# Shaping a nanobody interface with Mis18-alpha

Target, the Mis18 domain of Mis18-alpha from Otolemur garnettii: PLVFLCSGCRRPLGDSLSWVTNQEDTNCILLRSVSCNVSVDKEQKLSKREKENGCILETLYCAGCSLNLGYVYRCTPRDLDSKRDLFCLSVEAIESYIL

Starting nanobody (VHH): EVQLVESGGGVVQPGGSLRLSCAASGFTISDDTMYWYRQAAGIERELIASIYTSGGTYYVDSVKGRFTISRDNSENTMYLQMNSLRAEDTGLYYCAKLDYDARGGRVRAAGMKVVWGQGTLVTVSS

Structure prediction before any mutation:
Amino acid sequence: PLVFLCSGCRRPLGDSLSWVTNQEDTNCILLRSVSCNVSVDKEQKLSKREKENGCILETLYCAGCSLNLGYVYRCTPRDLDSKRDLFCLSVEAIESYIL
Amino acid sequence: EVQLVESGGGVVQPGGSLRLSCAASGFTISDDTMYWYRQAAGIERELIASIYTSGGTYYVDSVKGRFTISRDNSENTMYLQMNSLRAEDTGLYYCAKLDYDARGGRVRAAGMKVVWGQGTLVTVSS
């Protein structure tokens, strides 16, 4: 399995056991769960992407170094319900490593 | 060459059952986490089930209790047993694995990709 580390401080953020898919158009990976090293900013924001119209997001930060990691989908329209509560981690914010 | 070939799709009435197969070649199926996805018309593929190397499993809520993922290592084949089928289960079903190049234990994001089968169509209609 793969482990995903914060690129800023190398704290473990999650692993491939919770991996769902890659989202190429946003250059991120989608995970079902993340570690306690991922903090969620509860200020909700509307997605600015046209294909995600109606999605409400919360921003993810590394608990150790405050690096922006991406976002989590909190509210989704029906055609995007498969994304609800998935964590979108930016590929640029993570380093992947085989255990 | 890594290849995945799905089979077992067809037309079935609501409440019916189907078993899908995913024959693997070019790797040993028990060495990797394996996945089932489905895709309804006009919608992105969605993950529905996983089987880990440990034998542990994961299911999305919409199929939990109705679908069972399993594998037969002697035949190098993964299965999806689908019971109590509903109209919303109609779609193309794909098996998949994550493939990556691990140099020195590190995996570059550009080297991570999903290997897909061709898909097998399941139609649930009366």
């Amino acid at each position: 399995p793969l482990v995903f580390l914060c690129s800023g401080c190398r704290r473990p953020l999650g692993d491939s056991l919770s991996w769902v898919t890659n989202q190429e158009d946003t250059n991120c990976i989608l995970l079902r769960s993340v570690s306690c090293n991922v903090s969620v900013d509860k200020e909700q924001k509307l997605s600015k992407r046209e294909k995600e119209n109606g999605c409400i997001l919360e921003t993810l930060y590394c608990a150790g170094c405050s690096l922006n990691l991406g976002y989590v989908y909190r509210c989704t329209p029906r055609d995007l319900d498969s994304k609800r509560d998935l964590f979108c981690l930016s590929v640029e914010a993570i380093e992947s490593y085989i255990l | 060459e890594v290849q995945l070939v799905e089979s077992g799709g067809g037309v079935v009435q609501p409440g019916g059952s189907l078993r899908l197969s995913c024959a693997a070649s070019g790797f040993t199926i028990s060495d990797d986490t394996m996945y089932w996805y489905r895709q309804a018309a006009g919608i992105e593929r969605e993950l529905i089930a996983s089987i880990y190397t440990s034998g542990g499993t994961y299911y999305v809520d919409s199929v939990k209790g109705r679908f069972t993922i399993s594998r037969d290592n002697s035949e190098n084949t993964m299965y999806l047993q689908m019971n109590s089928l509903r109209a919303e289960d109609t779609g193309l079903y794909y098996c998949a694995k994550l493939d990556y190049d691990a140099r020195g234990g590190r995996v570059r994001a550009a080297g991570m990709k999903v290997v897909w089968g061709q898909g097998t169509l399941v139609t649930v209609s009366s």

Numbering is sequential along each chain and follows no antibody scheme. The structures and binding effects described here are computed estimates, presumably reasonable, and none is measured.

The site combines a loop bearing target L17 and W19 with several strands. Binder Y35, L98 and V114 gather around target W19, while Y52 and Y58 of CDR2 meet target R32. CDR3 forms backbone hydrogen bonds with target S96 and I98 and rests against target L2 and V91. The framework touches target V20 and forms a salt bridge with target K83.

Each design is made from the best one so far, the incumbent, and is compared with it. Substitutions carry forward only when their design becomes the incumbent.

## CDR3 and the target strands

With A to V at position 109 and M to F at position 112, predicted binding goes down. V109 reaches beyond target V91 to I94 and E95. F112 lies against target L2, F4 and W19, whereas methionine only grazes the surface. However, binder A102 and G105 lose their hold on target I98, suggesting that the added bulk disturbs another part of CDR3.

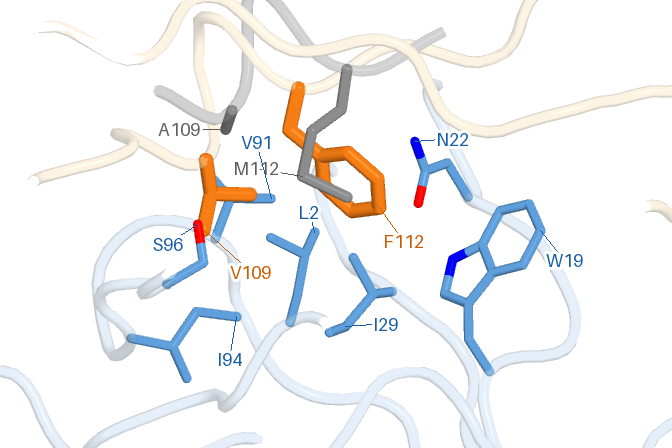
A to V at position 109 and M to F at position 112, with old side chains gray, new ones orange, and target residues including L2, W19, V91 and I94 blue. Here and below, any dashes link polar atoms that lie close in one sampled model; the text follows the consensus of the predictions, so the two can differ.

In this binder, A to I at position 109 with M to F at position 112 leaves predicted binding about the same. I109 adds target I94 to alanine's contact with V91, and F112 meets target L2, W19 and N22. The contacts with target I98 survive. Only position 109 differs from the previous design, so isoleucine appears to suit it better than valine when F112 is present.

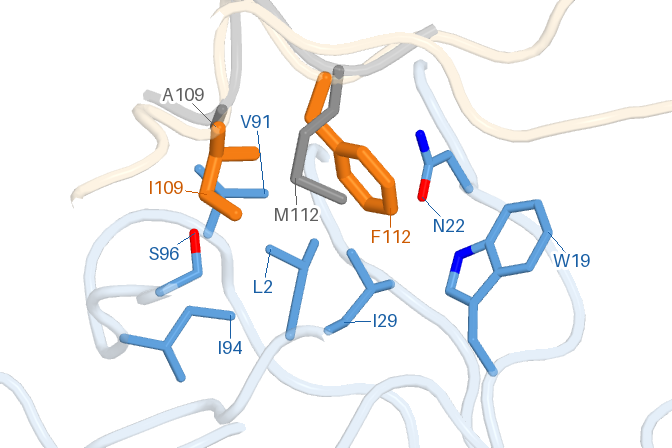
A to I at position 109 and M to F at position 112, near target L2, W19, N22, V91 and I94.

V to Y at position 107 gives what is expected to be a far worse binder. Valine packs against target L2 and I98 while its backbone pairs with that of target S96. The variant has no reliable bound structure, so the cause is uncertain, but a large ring may not fit where the backbones run so close.

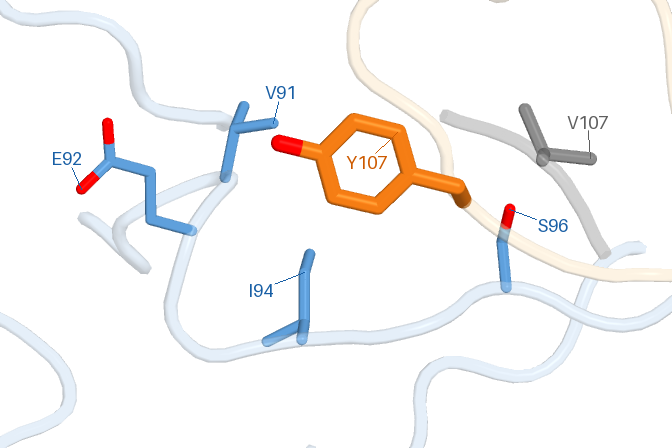
V to Y at position 107, with the old binder overlaid on the new pose beside target V91, E92, I94 and S96.

For G to D at position 104, the computed affinity declines. The glycine has no lasting contact with the target and the variant cannot be placed confidently, so contacts do not explain the loss. The loop may need a backbone shape that glycine adopts more easily.

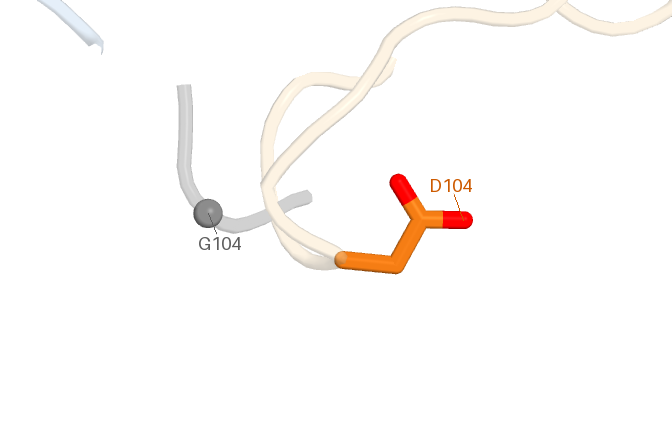
G to D at position 104, with the old binder overlaid on the new pose and no target residue near enough to draw.

Given G to K at position 111 and M to L at position 112, the nanobody is predicted to bind far more tightly, and this design becomes the incumbent. Methionine only brushes target L2, N22 and S96. Leucine settles against target L2 and W19, with a backbone hydrogen bond to N22. Binder A109 also gains target I94, although binder V114 eases away from W19.

Neither residue at position 111 engages the target steadily. A good fit of branched leucine to the nonpolar surface is thus a plausible explanation, but the substitutions arrive together and the credit cannot be divided.

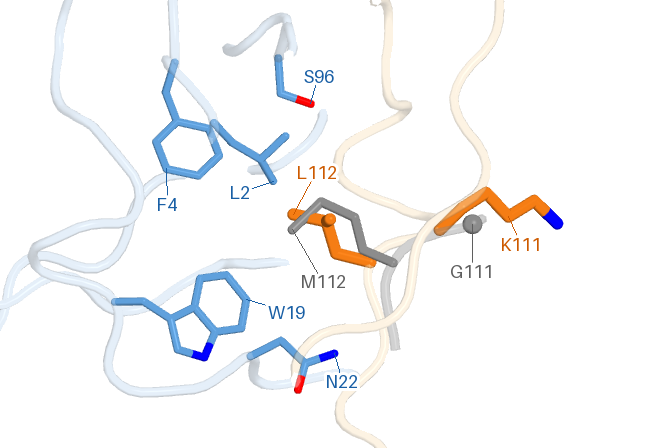
G to K at position 111 and M to L at position 112, with target L2, F4, W19, N22 and S96.

## CDR2, CDR3 and the surfaces around target L17, W19 and I98

All told, the design with Y to F at position 52 and L to V at position 98 is expected to bind much like the incumbent. F52 keeps the packing against target L17 but, lacking a hydroxyl, gives up hydrogen bonds to the L17 backbone and target R32. V98 still reaches target W19, while binder L112 loses its contacts with W19 and N22. The tyrosine's hydrogen bonds seem dispensable in this setting.

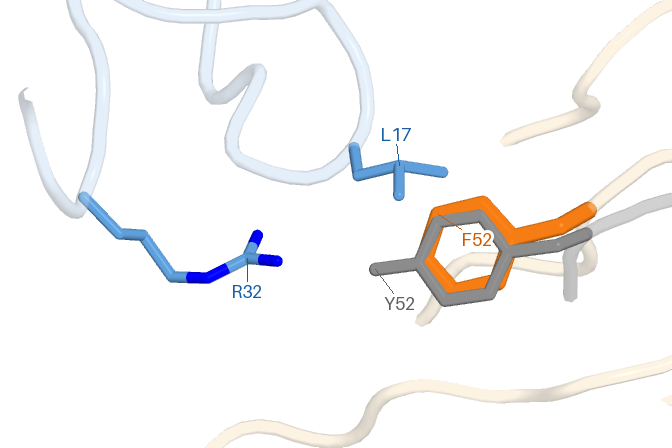
Y to F at position 52, beside target L17 and R32.

With Y to A at position 58, predicted binding drops steeply. Tyrosine lies against target R32, whereas alanine touches target L17. The neighbors rearrange as well: binder Y35 moves from target W19 to S16, and binder Y37 shifts its hydrogen bond from the backbone of target V20 to that of W19. An aromatic ring offers arginine a broad face, and this pairing probably helps orient the nanobody.

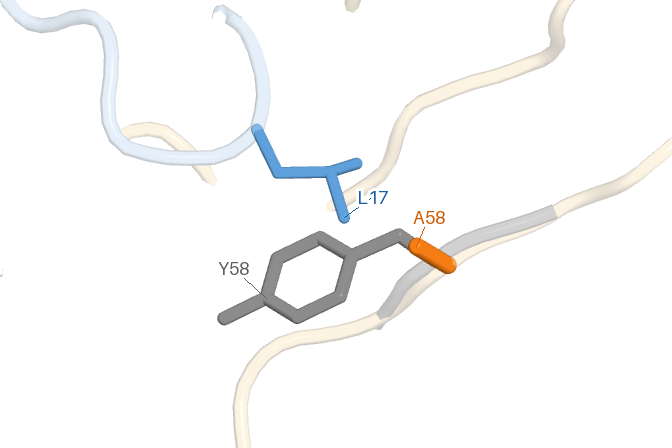
Y to A at position 58, with the old binder overlaid on the new pose near target L17.

In this binder, G to E at position 105 does not appreciably alter modelled binding. The backbone hydrogen bond with target I98 persists, as it needs no particular side chain. Elsewhere, binder K113 gains a salt bridge with target E24 while binder E44 loses its bridge with target K51, changes that may offset each other.

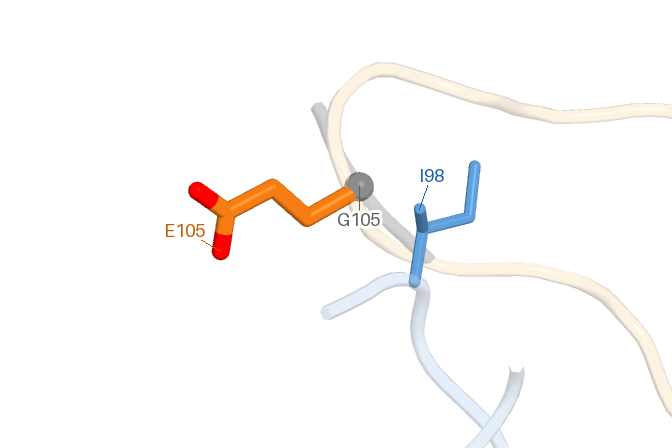
G to E at position 105, next to target I98.

L to S at position 112 yields a much poorer predicted binder. Small, polar serine cannot reproduce leucine's packing against target L2 and W19, and no dependable pose emerges. Because K111 is still present, the lysine appears unable to sustain the earlier gain without a suitable side chain at position 112.

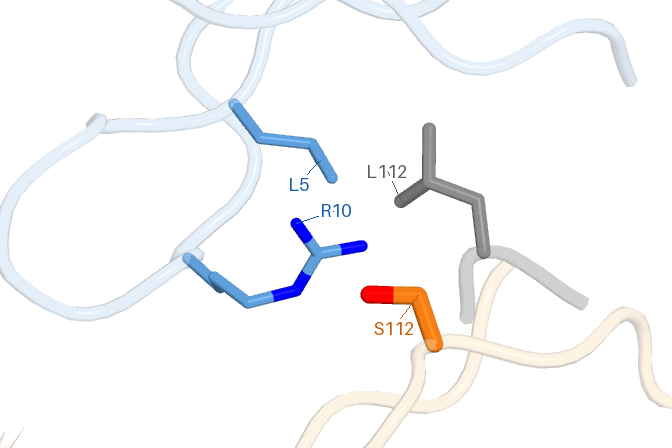
L to S at position 112, with the old binder overlaid on the new pose near target L5 and R10.

For L to V at position 98 with G to W at position 105, the computed affinity falls sharply. In the incumbent, L98 touches target W19 and G105 bonds to the backbone of target I98, but the variant's placement is too uncertain to compare. Since V98 is tolerated alongside F52, suspicion falls on the bulky tryptophan, though it is not tested alone.

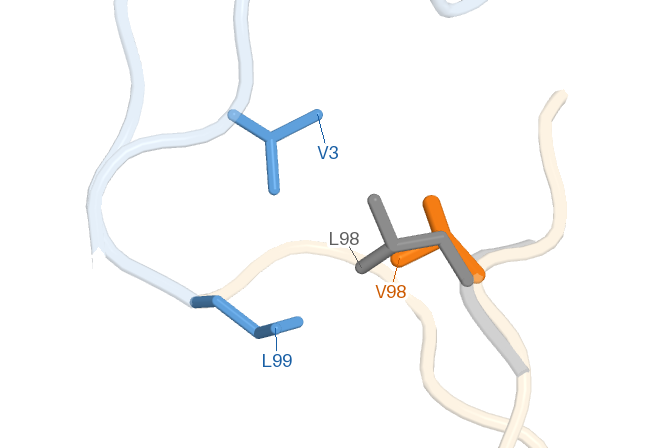
L to V at position 98, with the old binder overlaid on the new pose near target V3 and L99.

Given Y to L at position 52 and G to Y at position 105, the nanobody is predicted to bind far more loosely. With no trustworthy pose, the fate of the contacts with target L17, R32 and I98 is unknown. Losing the ring at position 52, adding one at position 105, or both could be responsible.

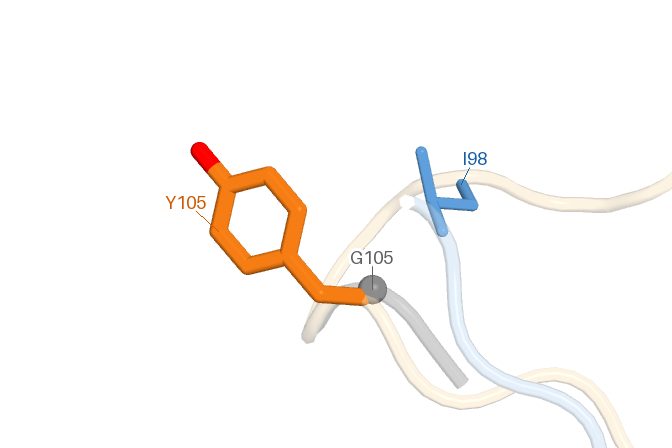
G to Y at position 105, next to target I98.

Overall, the design with Y to R at position 52 is expected to bind more weakly. Arginine still touches target L17, but the hydrogen bonds to L17 and R32 disappear. The tolerated F52 lacks them too, so likelier causes are the missing ring or a positive charge placed near target R32.

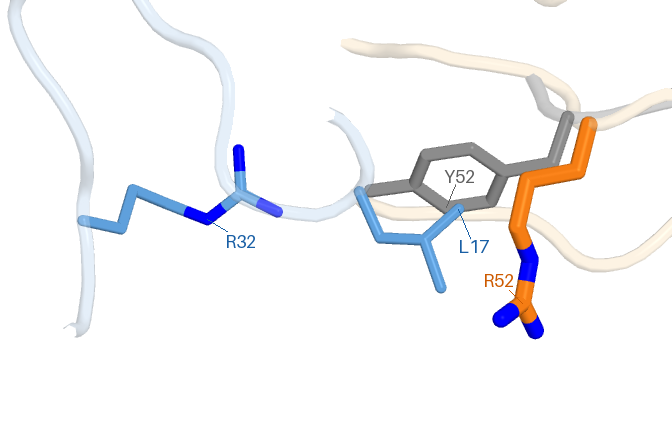
Y to R at position 52, beside target L17 and R32.

## CDR3 from target W19 to Y97

With V to I at position 114, predicted binding goes up, and this design becomes the incumbent. In the outgoing incumbent, valine only skims target W19, T21 and N22. Isoleucine packs against W19 and T21. Its extra carbon probably closes a small gap while preserving valine's branched shape.

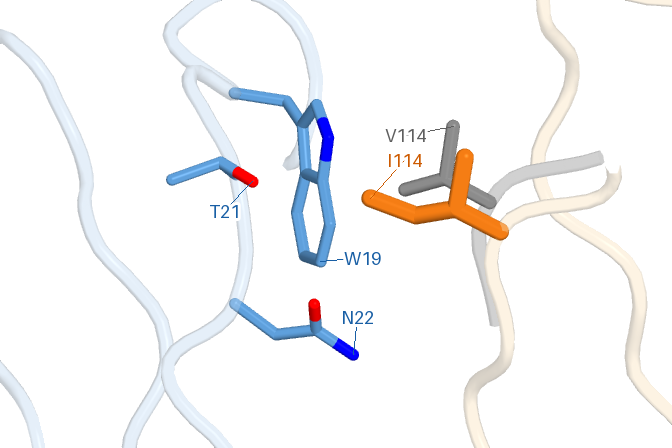
V to I at position 114, with target W19, T21 and N22.

In this binder, A to F at position 109 reduces modelled binding. Alanine touches target V91 and I94, and the ring extends to target F4, E95 and S96 as well. Yet binder V107 loses its packing against target I98 and a hydrogen bond to target S96, and binder Y52 loses its bond to target R32. The ring may be too large to fit without displacing other parts of the interface.

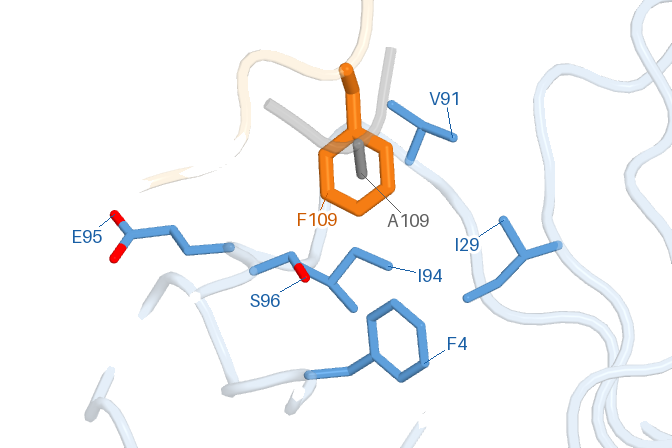
A to F at position 109, among target F4, I29, V91, I94, E95 and S96.

R to Y at position 106 is predicted to be a roughly neutral change. Either side chain rests against target Y97, which suggests that the positive charge is not essential here. Binder L112 loses its hydrogen bond to target N22 and binder I114 leaves target T21, without evident cost.

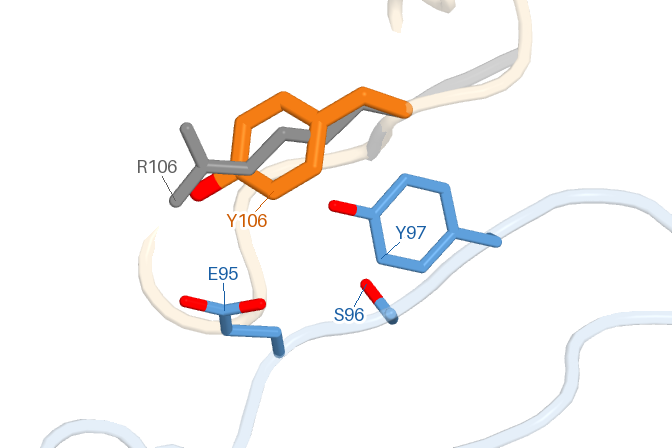
R to Y at position 106, alongside target E95, S96 and Y97.

For A to I at position 109, the computed affinity improves, making this design the incumbent. Isoleucine retains target V91 and I94 and adds F4 and S96, although binder V107 and L112 both lose target L2. A medium-sized aliphatic group appears to fill this largely nonpolar patch better than alanine or phenylalanine. The same substitution brings no predicted gain when paired earlier with F112, so a partner substitution or a different background can conceal a benefit.

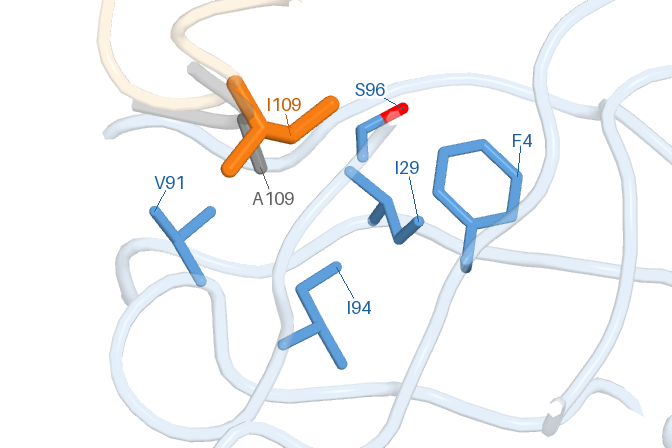
A to I at position 109, among target F4, I29, V91, I94 and S96.

Given I to V at position 109, the nanobody is predicted to bind about as tightly as the incumbent, so I109 stays. Valine keeps target V91, I94 and S96 but falls short of F4, while binder V107 regains target L2. The exchange seems about even in this background.

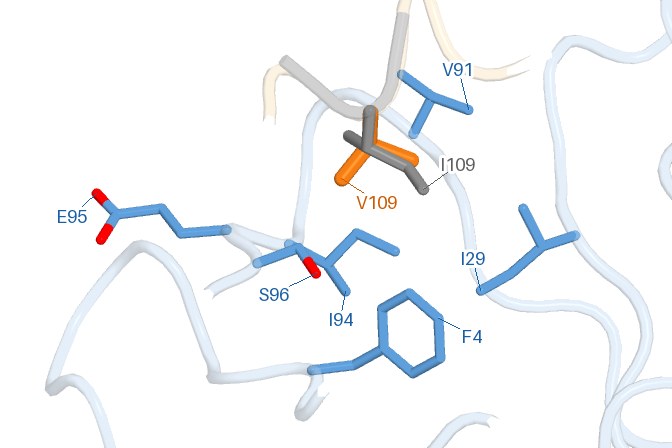
I to V at position 109, among target F4, I29, V91, I94, E95 and S96.

## CDR2 and the CDR3 segment beside target I98

On balance, the design with G to S at position 56 is expected to bind no differently. Neither residue makes a steady contact with the target, and the other contacts are unchanged. There is apparently room for a small polar group.

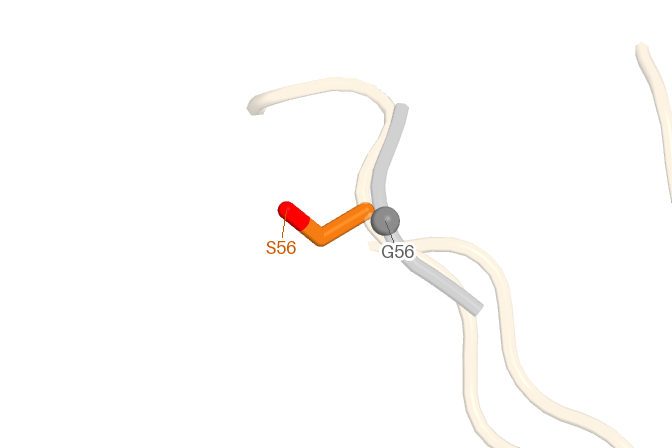
G to S at position 56, with no target residue near enough to draw.

With Y to W at position 100 and R to F at position 106, predicted binding goes down. W100 packs against target L2 and I98 as tyrosine does, but F106 loses arginine's salt bridge with target E95 and its packing against Y97. The backbone pairing also slips: binder V107 switches from target S96 to I98, which binder A102 and G105 release. This shift may explain the decline, though it cannot be assigned to either substitution alone.

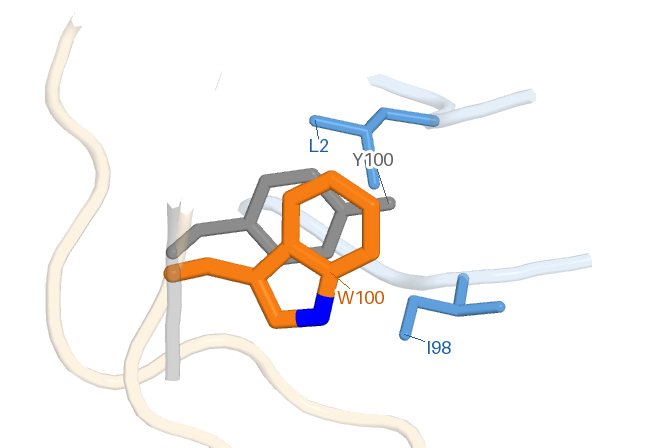
Y to W at position 100, beside target L2 and I98.

## The whole interface

The best design overall carries A to I at position 109, G to K at position 111, M to L at position 112 and V to I at position 114. It is predicted to bind far better than the starting nanobody, and its interface is modelled with confidence.

Final sequence: EVQLVESGGGVVQPGGSLRLSCAASGFTISDDTMYWYRQAAGIERELIASIYTSGGTYYVDSVKGRFTISRDNSENTMYLQMNSLRAEDTGLYYCAKLDYDARGGRVRIAKLKIVWGQGTLVTVSS

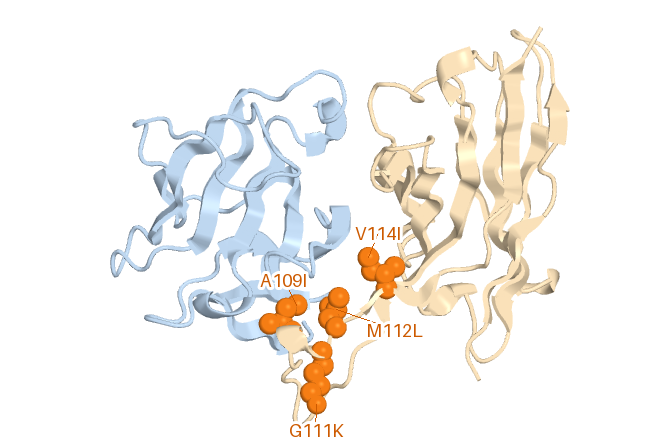
The final complex, with the target pale blue, the binder pale orange, and side chains that differ from the start as orange spheres.

The predictions favor medium-sized, branched hydrophobic side chains in CDR3. These are isoleucine or, in the final background, valine at position 109 against target V91 and I94, and leucine at 112 and isoleucine at 114 against target W19. Binder Y35, Y37 and L98 complete the surroundings of that tryptophan. K111 comes along with L112 but has no demonstrated role of its own.

They also favor preserving the backbone pairing of binder G105 and V107 with target I98 and S96, flanked by binder Y100 and R106. In CDR2, they favor aromatic rings at positions 52 and 58, facing target L17 and R32.

The substitutions to avoid are large rings at binder positions 107 and 109, and probably 105, along with serine at 112, alanine at 58, arginine at 52, aspartate at 104, and W100 combined with F106. On this target, added bulk appears to help when it fills a nearby gap and leaves CDR3 aligned with the target strand.